Scientist: The target is a DUF779 domain-containing protein from Streptomycetaceae, possibly just one domain of it.

Target sequence: MTELERPLLADVYPALVSFLGTALVAEGEPGLARSVERLRFHGWCGCGPYCGYLRTAPEGRAENAWIHLDDGEEPRVWLQLDRDQASFAGMEICEFRLGPAPALDPDRPPHVK

Starting minibinder: GNNMRLEFLPKDVSEEMQERIYKLAESMVELLRKHPHLLSGEEKFIIRYLFSGGKFTVYLIIYKEDGIYYFKVYRVEQ

Folding the sequences together gives this model.
């Protein structure tokens, strides 16, 4: 399956992409913010009932380097960097509300709202 | 929490930063519980903490033994 066959994350979850872009620019990471605009939706990890990990790259691209985004009160998202540390392999959705489930994501975990 | 221990922390880290690192480690334990495959023994992690009022990077080694997560923080950057 080619990368071009997967929808852009911005087309599936525009509010999430907007939040990530704004937060990353505000924290001095405009390059990473621009990379968010190019992310594609690769589905959910699905490793357990409480997992909220959204994949944004092919398997094998993840690195043990993470960005923890909060709003000063609650964790919103854990972003996992890819091997190049110039883009994201995926993210754990914590206290971020994604809104209504789009047709492009029929497999959203039930606890992710 | 009680299932987590901060085993090592550089001596030049302020008390305020130590509290931030403890909160970060607690949040990381929750992530690791959901994703046990992230720890296949002892693993190095780089965590960039981005929030209102501050930005810092923590370099740490995490391992799990007898149900307890051990965090060795060997470098902190602001």
């Amino acid at each position: 399956m080619t990368e071009l066959e997967r929808p852009l994350l911005a087309d599936v979850y525009p509010a999430l992409v907007s939040f990530l872009g704004t937060a990353l620019v505000a924290e001095g990471e405009p390059g990473l913010a621009r990379s968010v605009e190019r992310l594609r939706f690769h589905g959910w990890c699905g490793c357990g009932p409480y997992c909220g990990y959204l994949r944004t790259a092919p398997e094998g691209r993840a690195e043990n380097a993470w960005i923890h985004l909060d709003d000063g009160e609650e964790p919103r998202v854990w972003l996992q960097l890819d091997r190049d540390q110039a883009s994201f392999a995926g993210m754990e959705i914590c206290e971020f509300r994604l809104g209504p489930a789009p047709a492009l994501d029929p497999d959203r975990p039930p606890h992710v709202k | 929490g009680n299932n987590m221990r901060l085993e090592f922390l550089p001596k030049d880290v302020s008390e305020e930063m130590q509290e931030r690192i403890y909160k970060l480690a607690e949040s990381m334990v929750e992530l690791l519980r959901k994703h046990p495959h992230l720890l296949s023994g002892e693993e190095k992690f780089i965590i960039r903490y981005l929030f209102s009022g501050g930005k810092f990077t923590v370099y740490l080694i995490i391992y799990k033994e007898d149900g307890i997560y051990y965090f060795k923080v060997y470098r902190v950057e602001q």

Colleague: All structures and binding effects here are model predictions, so experiments might show otherwise.

Scientist: What does L to Y at position 31, in the binder's first helix, do?

Colleague: Computed binding goes down sharply. L31 nestles against the target's W66, W78 and E92. Tyrosine hydrogen-bonds to E92 but loses W66, while binder residues S27, H35 and L38 also lose contacts. The ring is probably too bulky here.

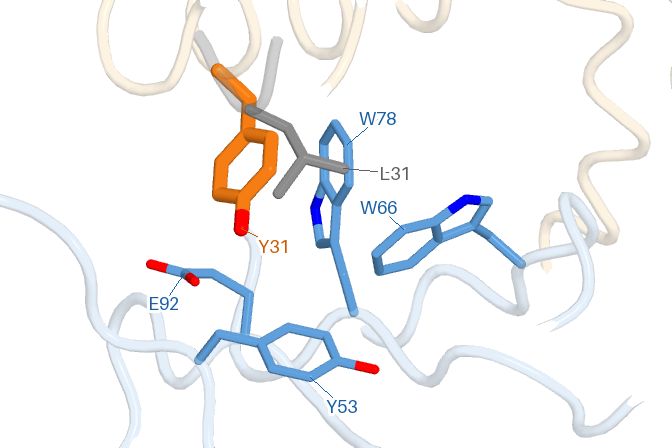
L to Y at position 31 near target W66, W78 and E92, with the old side chain gray, the new one orange and target residues blue. These views use one predicted model apiece and draw its polar contacts as dashes; a bond that most other predictions lack is treated as absent in the text.

Scientist: And H to Y at loop position 35, with E to A at position 43 in the second strand?

Colleague: That variant is predicted to bind far more weakly, and it docks differently. H35 lies against target C51 and Y53 and hydrogen-bonds to E92, whereas tyrosine rests on E92 and C94. Position 43 only grazes the target either way. Neither mutation can be blamed alone.

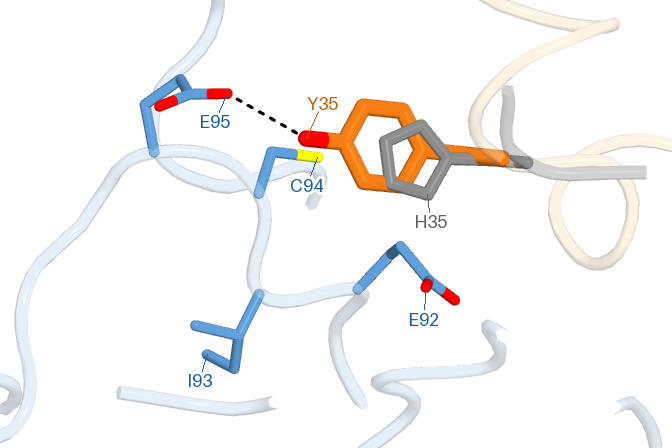
H to Y at position 35 near target E92 and C94, with the old binder overlaid on the new pose.

Scientist: What about K to R at helix position 34, plus F to I at strand position 45?

Colleague: Predicted binding hardly moves. Arginine preserves the salt bridge to target E92 and adds contact with target Y50. Isoleucine keeps N64 but loses phenylalanine's contact with W66. The starting design remains the current lead.

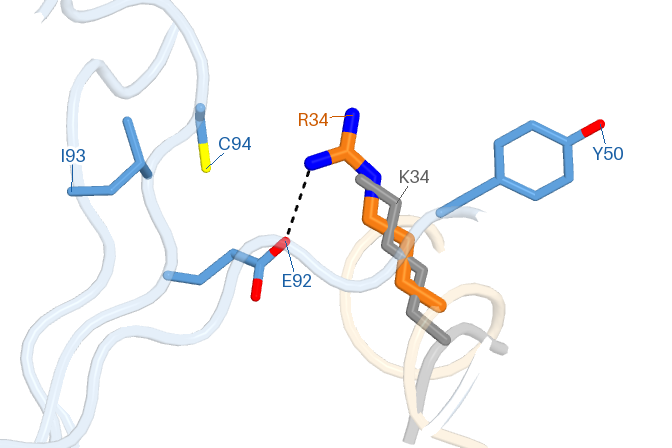
K to R at position 34 near target Y50 and E92.

Scientist: Further along that strand, what comes of L to A at position 50?

Colleague: Computed binding stays about level. Leucine touches target E27, I67 and L69, and its backbone pairs with H68. Alanine retains only E27, so leucine's other contacts apparently add little in this design.

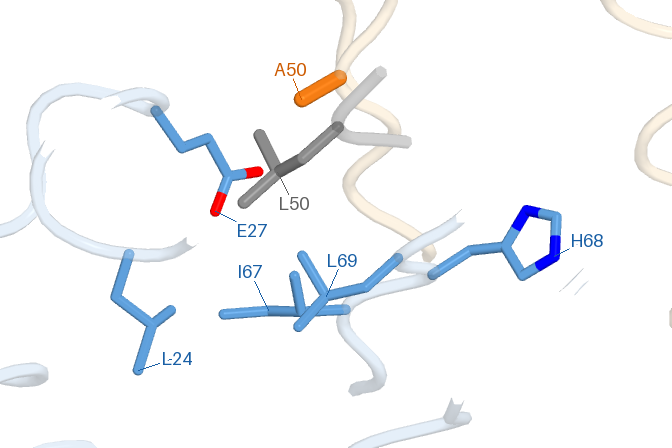
L to A at position 50 near target E27, I67, H68 and L69.

Scientist: How about S to Y at both helix position 27 and loop position 52?

Colleague: The pair makes little difference to predicted binding. Position 27 trades a hydrogen bond to target W78 for packing against H68, P75 and W78, perhaps an even exchange. Y52, like the serine, only skims the target.

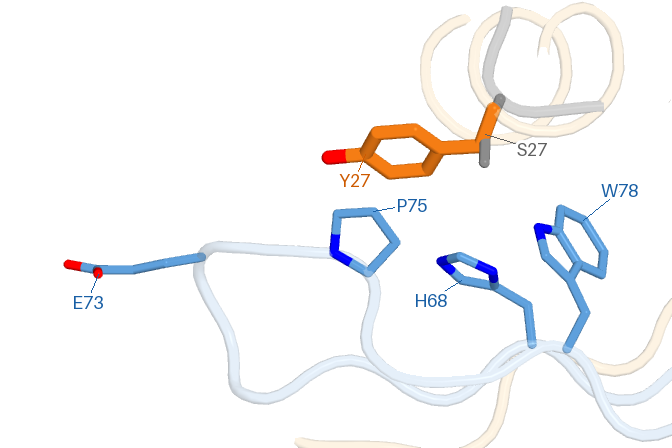
S to Y at position 27 near target H68, P75 and W78.

Scientist: What happens with F to S at position 51, in the second strand?

Colleague: It is predicted to improve binding. Phenylalanine merely brushes target E27 and D70, while serine hydrogen-bonds to D70. A small polar group seems to suit these acidic surroundings, even though binder K55 loses its salt bridge to E29. This becomes the current lead.

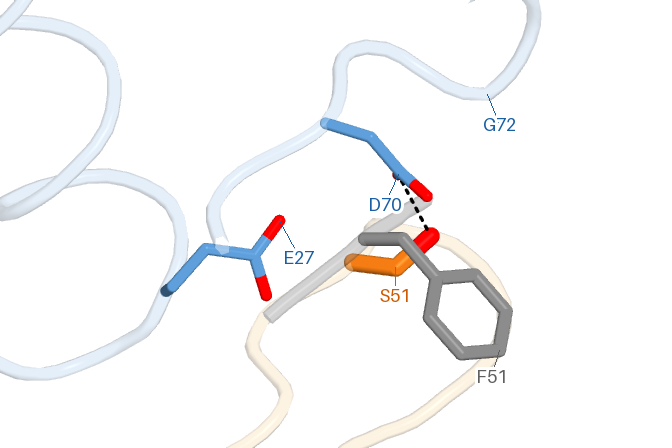
F to S at position 51 near target E27 and D70.

Scientist: On that lead, what of F to Y at position 45 with L to Y at position 50?

Colleague: Computed binding is essentially unchanged, so neither is kept. Y45 covers target N64 and W66 as phenylalanine does. Y50 retains leucine's contacts and adds hydrogen bonds to E29 and the D70 backbone, yet the pair brings no net gain.

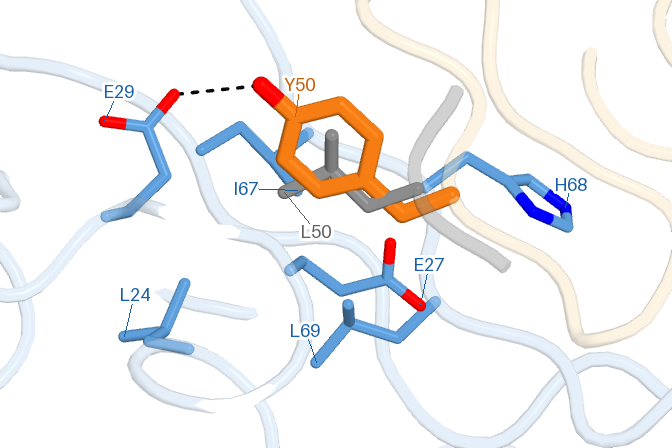
L to Y at position 50 near target E27, E29, I67 and L69.

Scientist: And L to Y at position 50 paired with L to F at loop position 38?

Colleague: This variant is predicted to bind more tightly, and both mutations join the current lead. L38 touches only target W66, while phenylalanine reaches Y53 too. Y50 again bonds to E29 and D70, and binder R48 bonds to Q85. The previous variant hints that F38's aromatic packing matters, but neither mutation is tested alone.

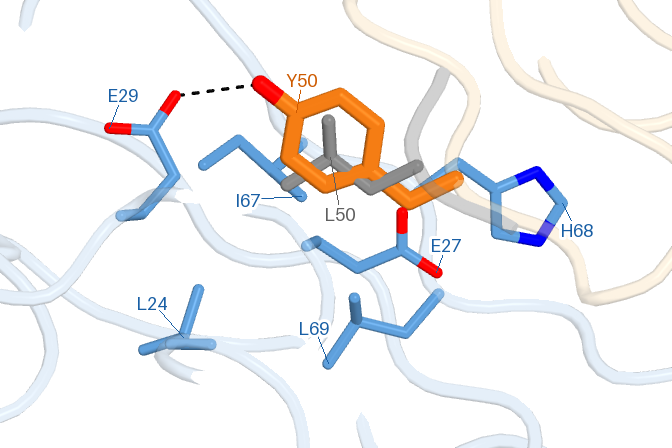
L to Y at position 50 near target E29, I67, H68 and L69.

Scientist: What about H to Y at position 35, now with K to R at position 55 in the third strand?

Colleague: Predicted binding holds steady, and the lead stands. Tyrosine keeps histidine's partners, adding target C45 and hydrogen bonds to the G52 and Y53 backbone. Arginine keeps lysine's bond to the E27 backbone and adds a salt bridge to that residue. Extra contacts need not pay off.

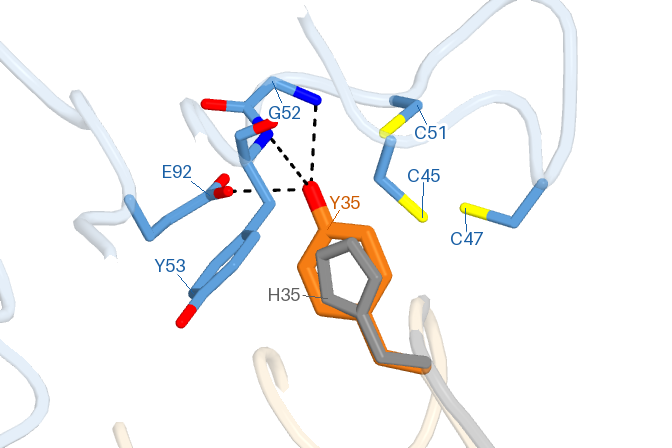
H to Y at position 35 near target C45, G52, Y53 and E92.

Scientist: How does S to R at position 52 fare?

Colleague: There is no real shift in computed binding. Serine's hydrogen bonds to target D71 give way to a salt bridge, and binder S51 loses its bond to the D70 backbone. The gains and losses may cancel.

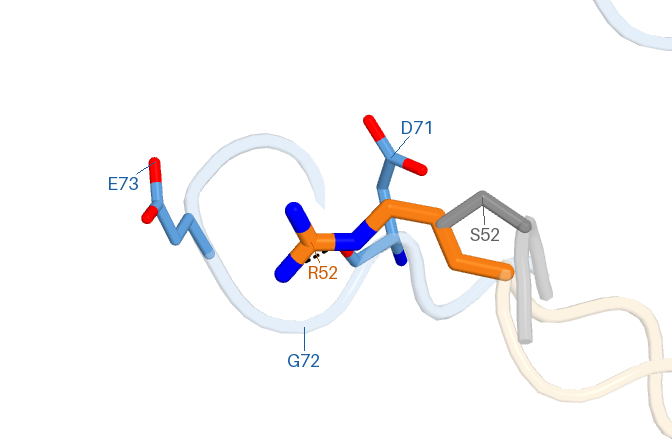
S to R at position 52 near target D71.

Scientist: And F to Y at position 38?

Colleague: That is predicted to impair binding severely. Both rings lie against target Y53 and W66, and binder S51 still bonds to D70, though no longer to its backbone. The contacts don't explain such a drop, but burying a hydroxyl among aromatic rings may be costly.

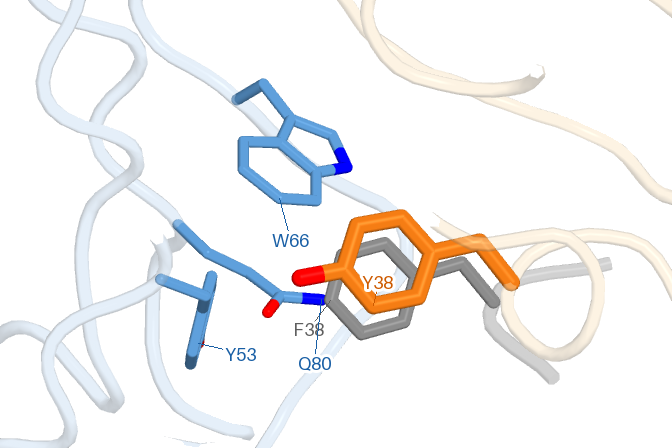
F to Y at position 38 near target Y53 and W66.

Scientist: What about F to M at position 38, with S to H at position 51?

Colleague: Computed binding goes down. Methionine still reaches target Y53 and W66, though a flexible chain may fit them less snugly than a ring. Histidine touches D70 without serine's hydrogen bond. Either could be responsible.

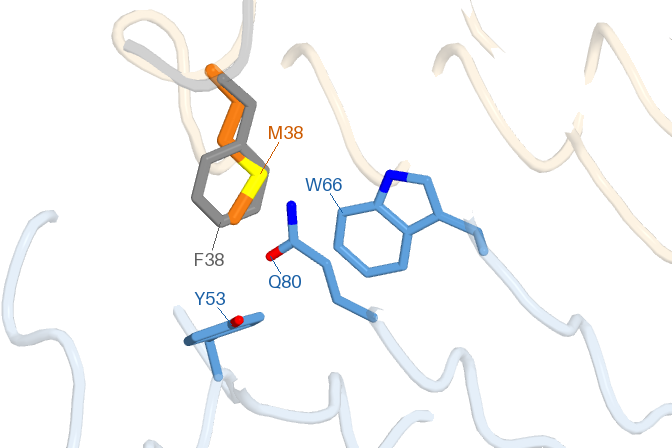
F to M at position 38 near target Y53 and W66.

Scientist: In the second strand, what do E to T at position 43 and I to G at position 47 do?

Colleague: Together they are predicted to weaken binding greatly. Threonine loses the hydrogen bond that E43 makes to target N64 in the current lead, and glycine gives up isoleucine's packing on W78. Binder R48, Y50 and S51 lose bonds too. Glycine may loosen the strand, though its effect isn't isolated.

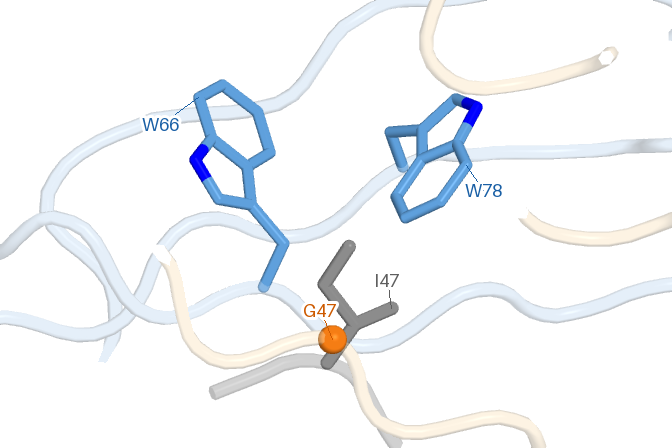
I to G at position 47 near target W66 and W78.

Scientist: And K to I at position 55?

Colleague: The variant is predicted to bind more weakly. Lysine hydrogen-bonds to the backbone of target E27, whereas isoleucine just rests against that residue, and binder S51's bond to D70 disappears. This acidic patch probably prefers a positive, hydrogen-bonding side chain.

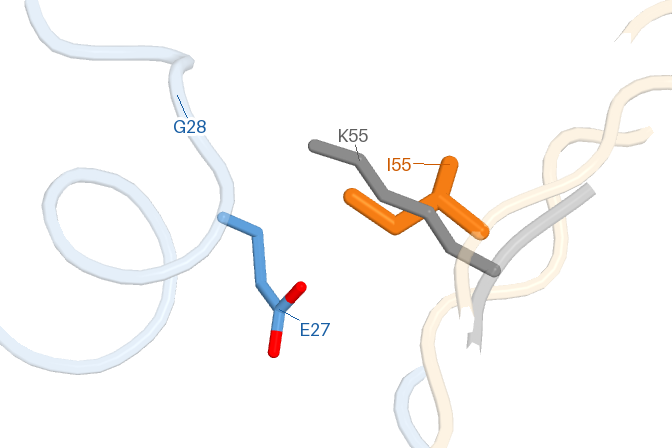
K to I at position 55 near target E27.

Scientist: What follows from Y to G at position 50?

Colleague: Computed binding falls. Glycine keeps the backbone pairing with target H68 but loses the packing on E27, E29, I67 and L69 and the bonds to E29 and D70. Since alanine is tolerated in the starting design, glycine's flexibility may matter alongside the missing ring.

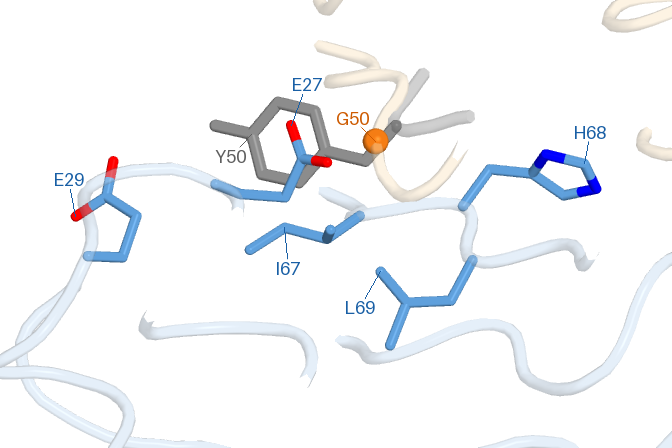
Y to G at position 50 near target E27, E29, I67, H68 and L69.

Scientist: How about F to L at position 45 and S to K at position 51?

Colleague: Predicted binding drops steeply. Leucine keeps target N64 and W66, but lysine touches G72 instead of bonding to D70, and binder Y50 loses its backbone pairing with D70. That points toward position 51, without proving it.

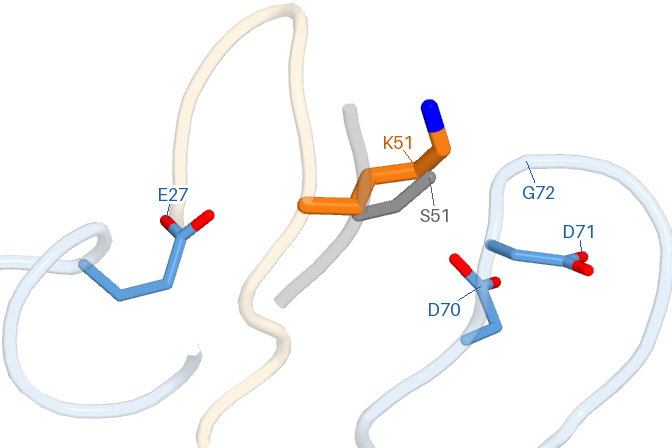
S to K at position 51 near target D70 and G72.

Scientist: And F to M at position 45 alone?

Colleague: Computed binding is much the same. Methionine covers target N64 and W66 as phenylalanine does, suggesting that a ring is unnecessary here.

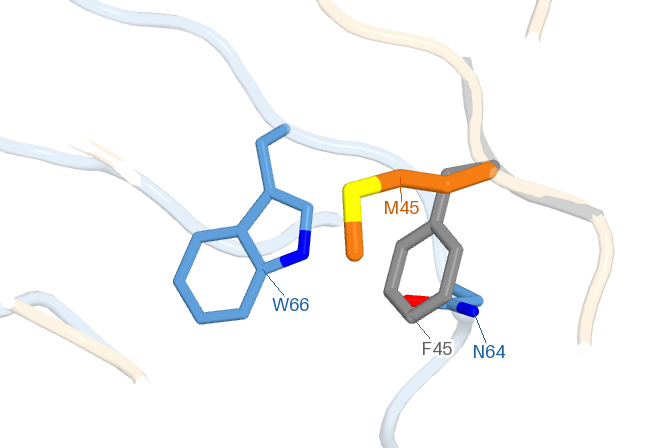
F to M at position 45 near target N64 and W66.

Scientist: What does L to F at position 24, in the first helix, do?

Colleague: It is predicted to impair binding heavily. Leucine fits against target H68 and W78, while phenylalanine loses H68 and scarcely reaches W78. Binder Y49 and S51 also lose contacts with D70. The larger, rigid ring probably cannot fit leucine's place.

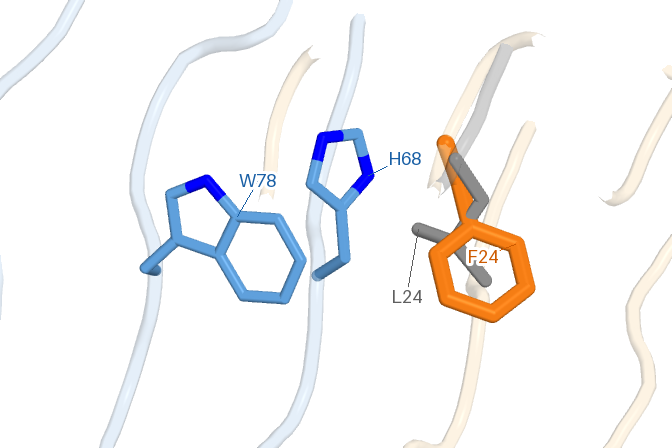
L to F at position 24 near target H68 and W78.

Scientist: Which design comes out best overall?

Colleague: The one combining L to F at position 38, L to Y at position 50 and F to S at position 51. It is predicted to bind far more tightly than the starting design, with a confidently modelled interface.

Final sequence: GNNMRLEFLPKDVSEEMQERIYKLAESMVELLRKHPHFLSGEEKFIIRYYSSGGKFTVYLIIYKEDGIYYFKVYRVEQ

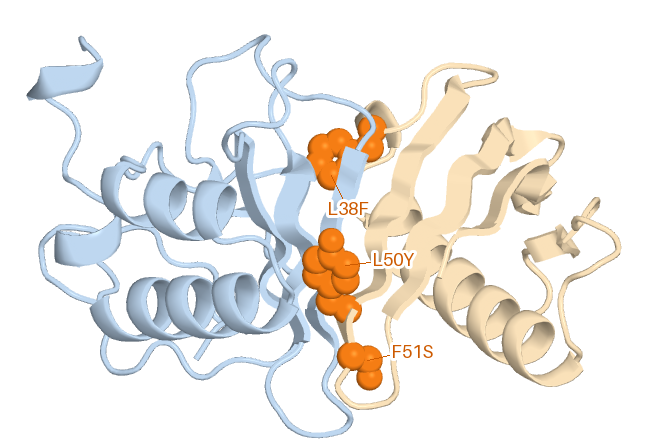
The final complex, with the target pale blue, the binder pale orange and side chains that differ from the start as orange spheres.

Scientist: So what does this target want from a binder?

Colleague: The predictions favor a strand, binder positions 44 to 50, whose backbone pairs with the target from N64 to D70, and hydrophobic side chains against target W66 and W78. That means leucine at 24 and 31, phenylalanine at 38, which also reaches Y53, and probably isoleucine at 47. Position 45 tolerates methionine as well as phenylalanine.

Around that core, they favor polar partners for the target's acidic residues: tyrosine at 50 for E29, serine at 51 for D70, and lysine or arginine at 55 for E27. The best design also retains K34 and H35 against E92, and R48 against E29.

They disfavor aromatic rings at 24 and 31, tyrosine at 38, isoleucine at 55, glycine in the pairing strand and, probably, large side chains at 51.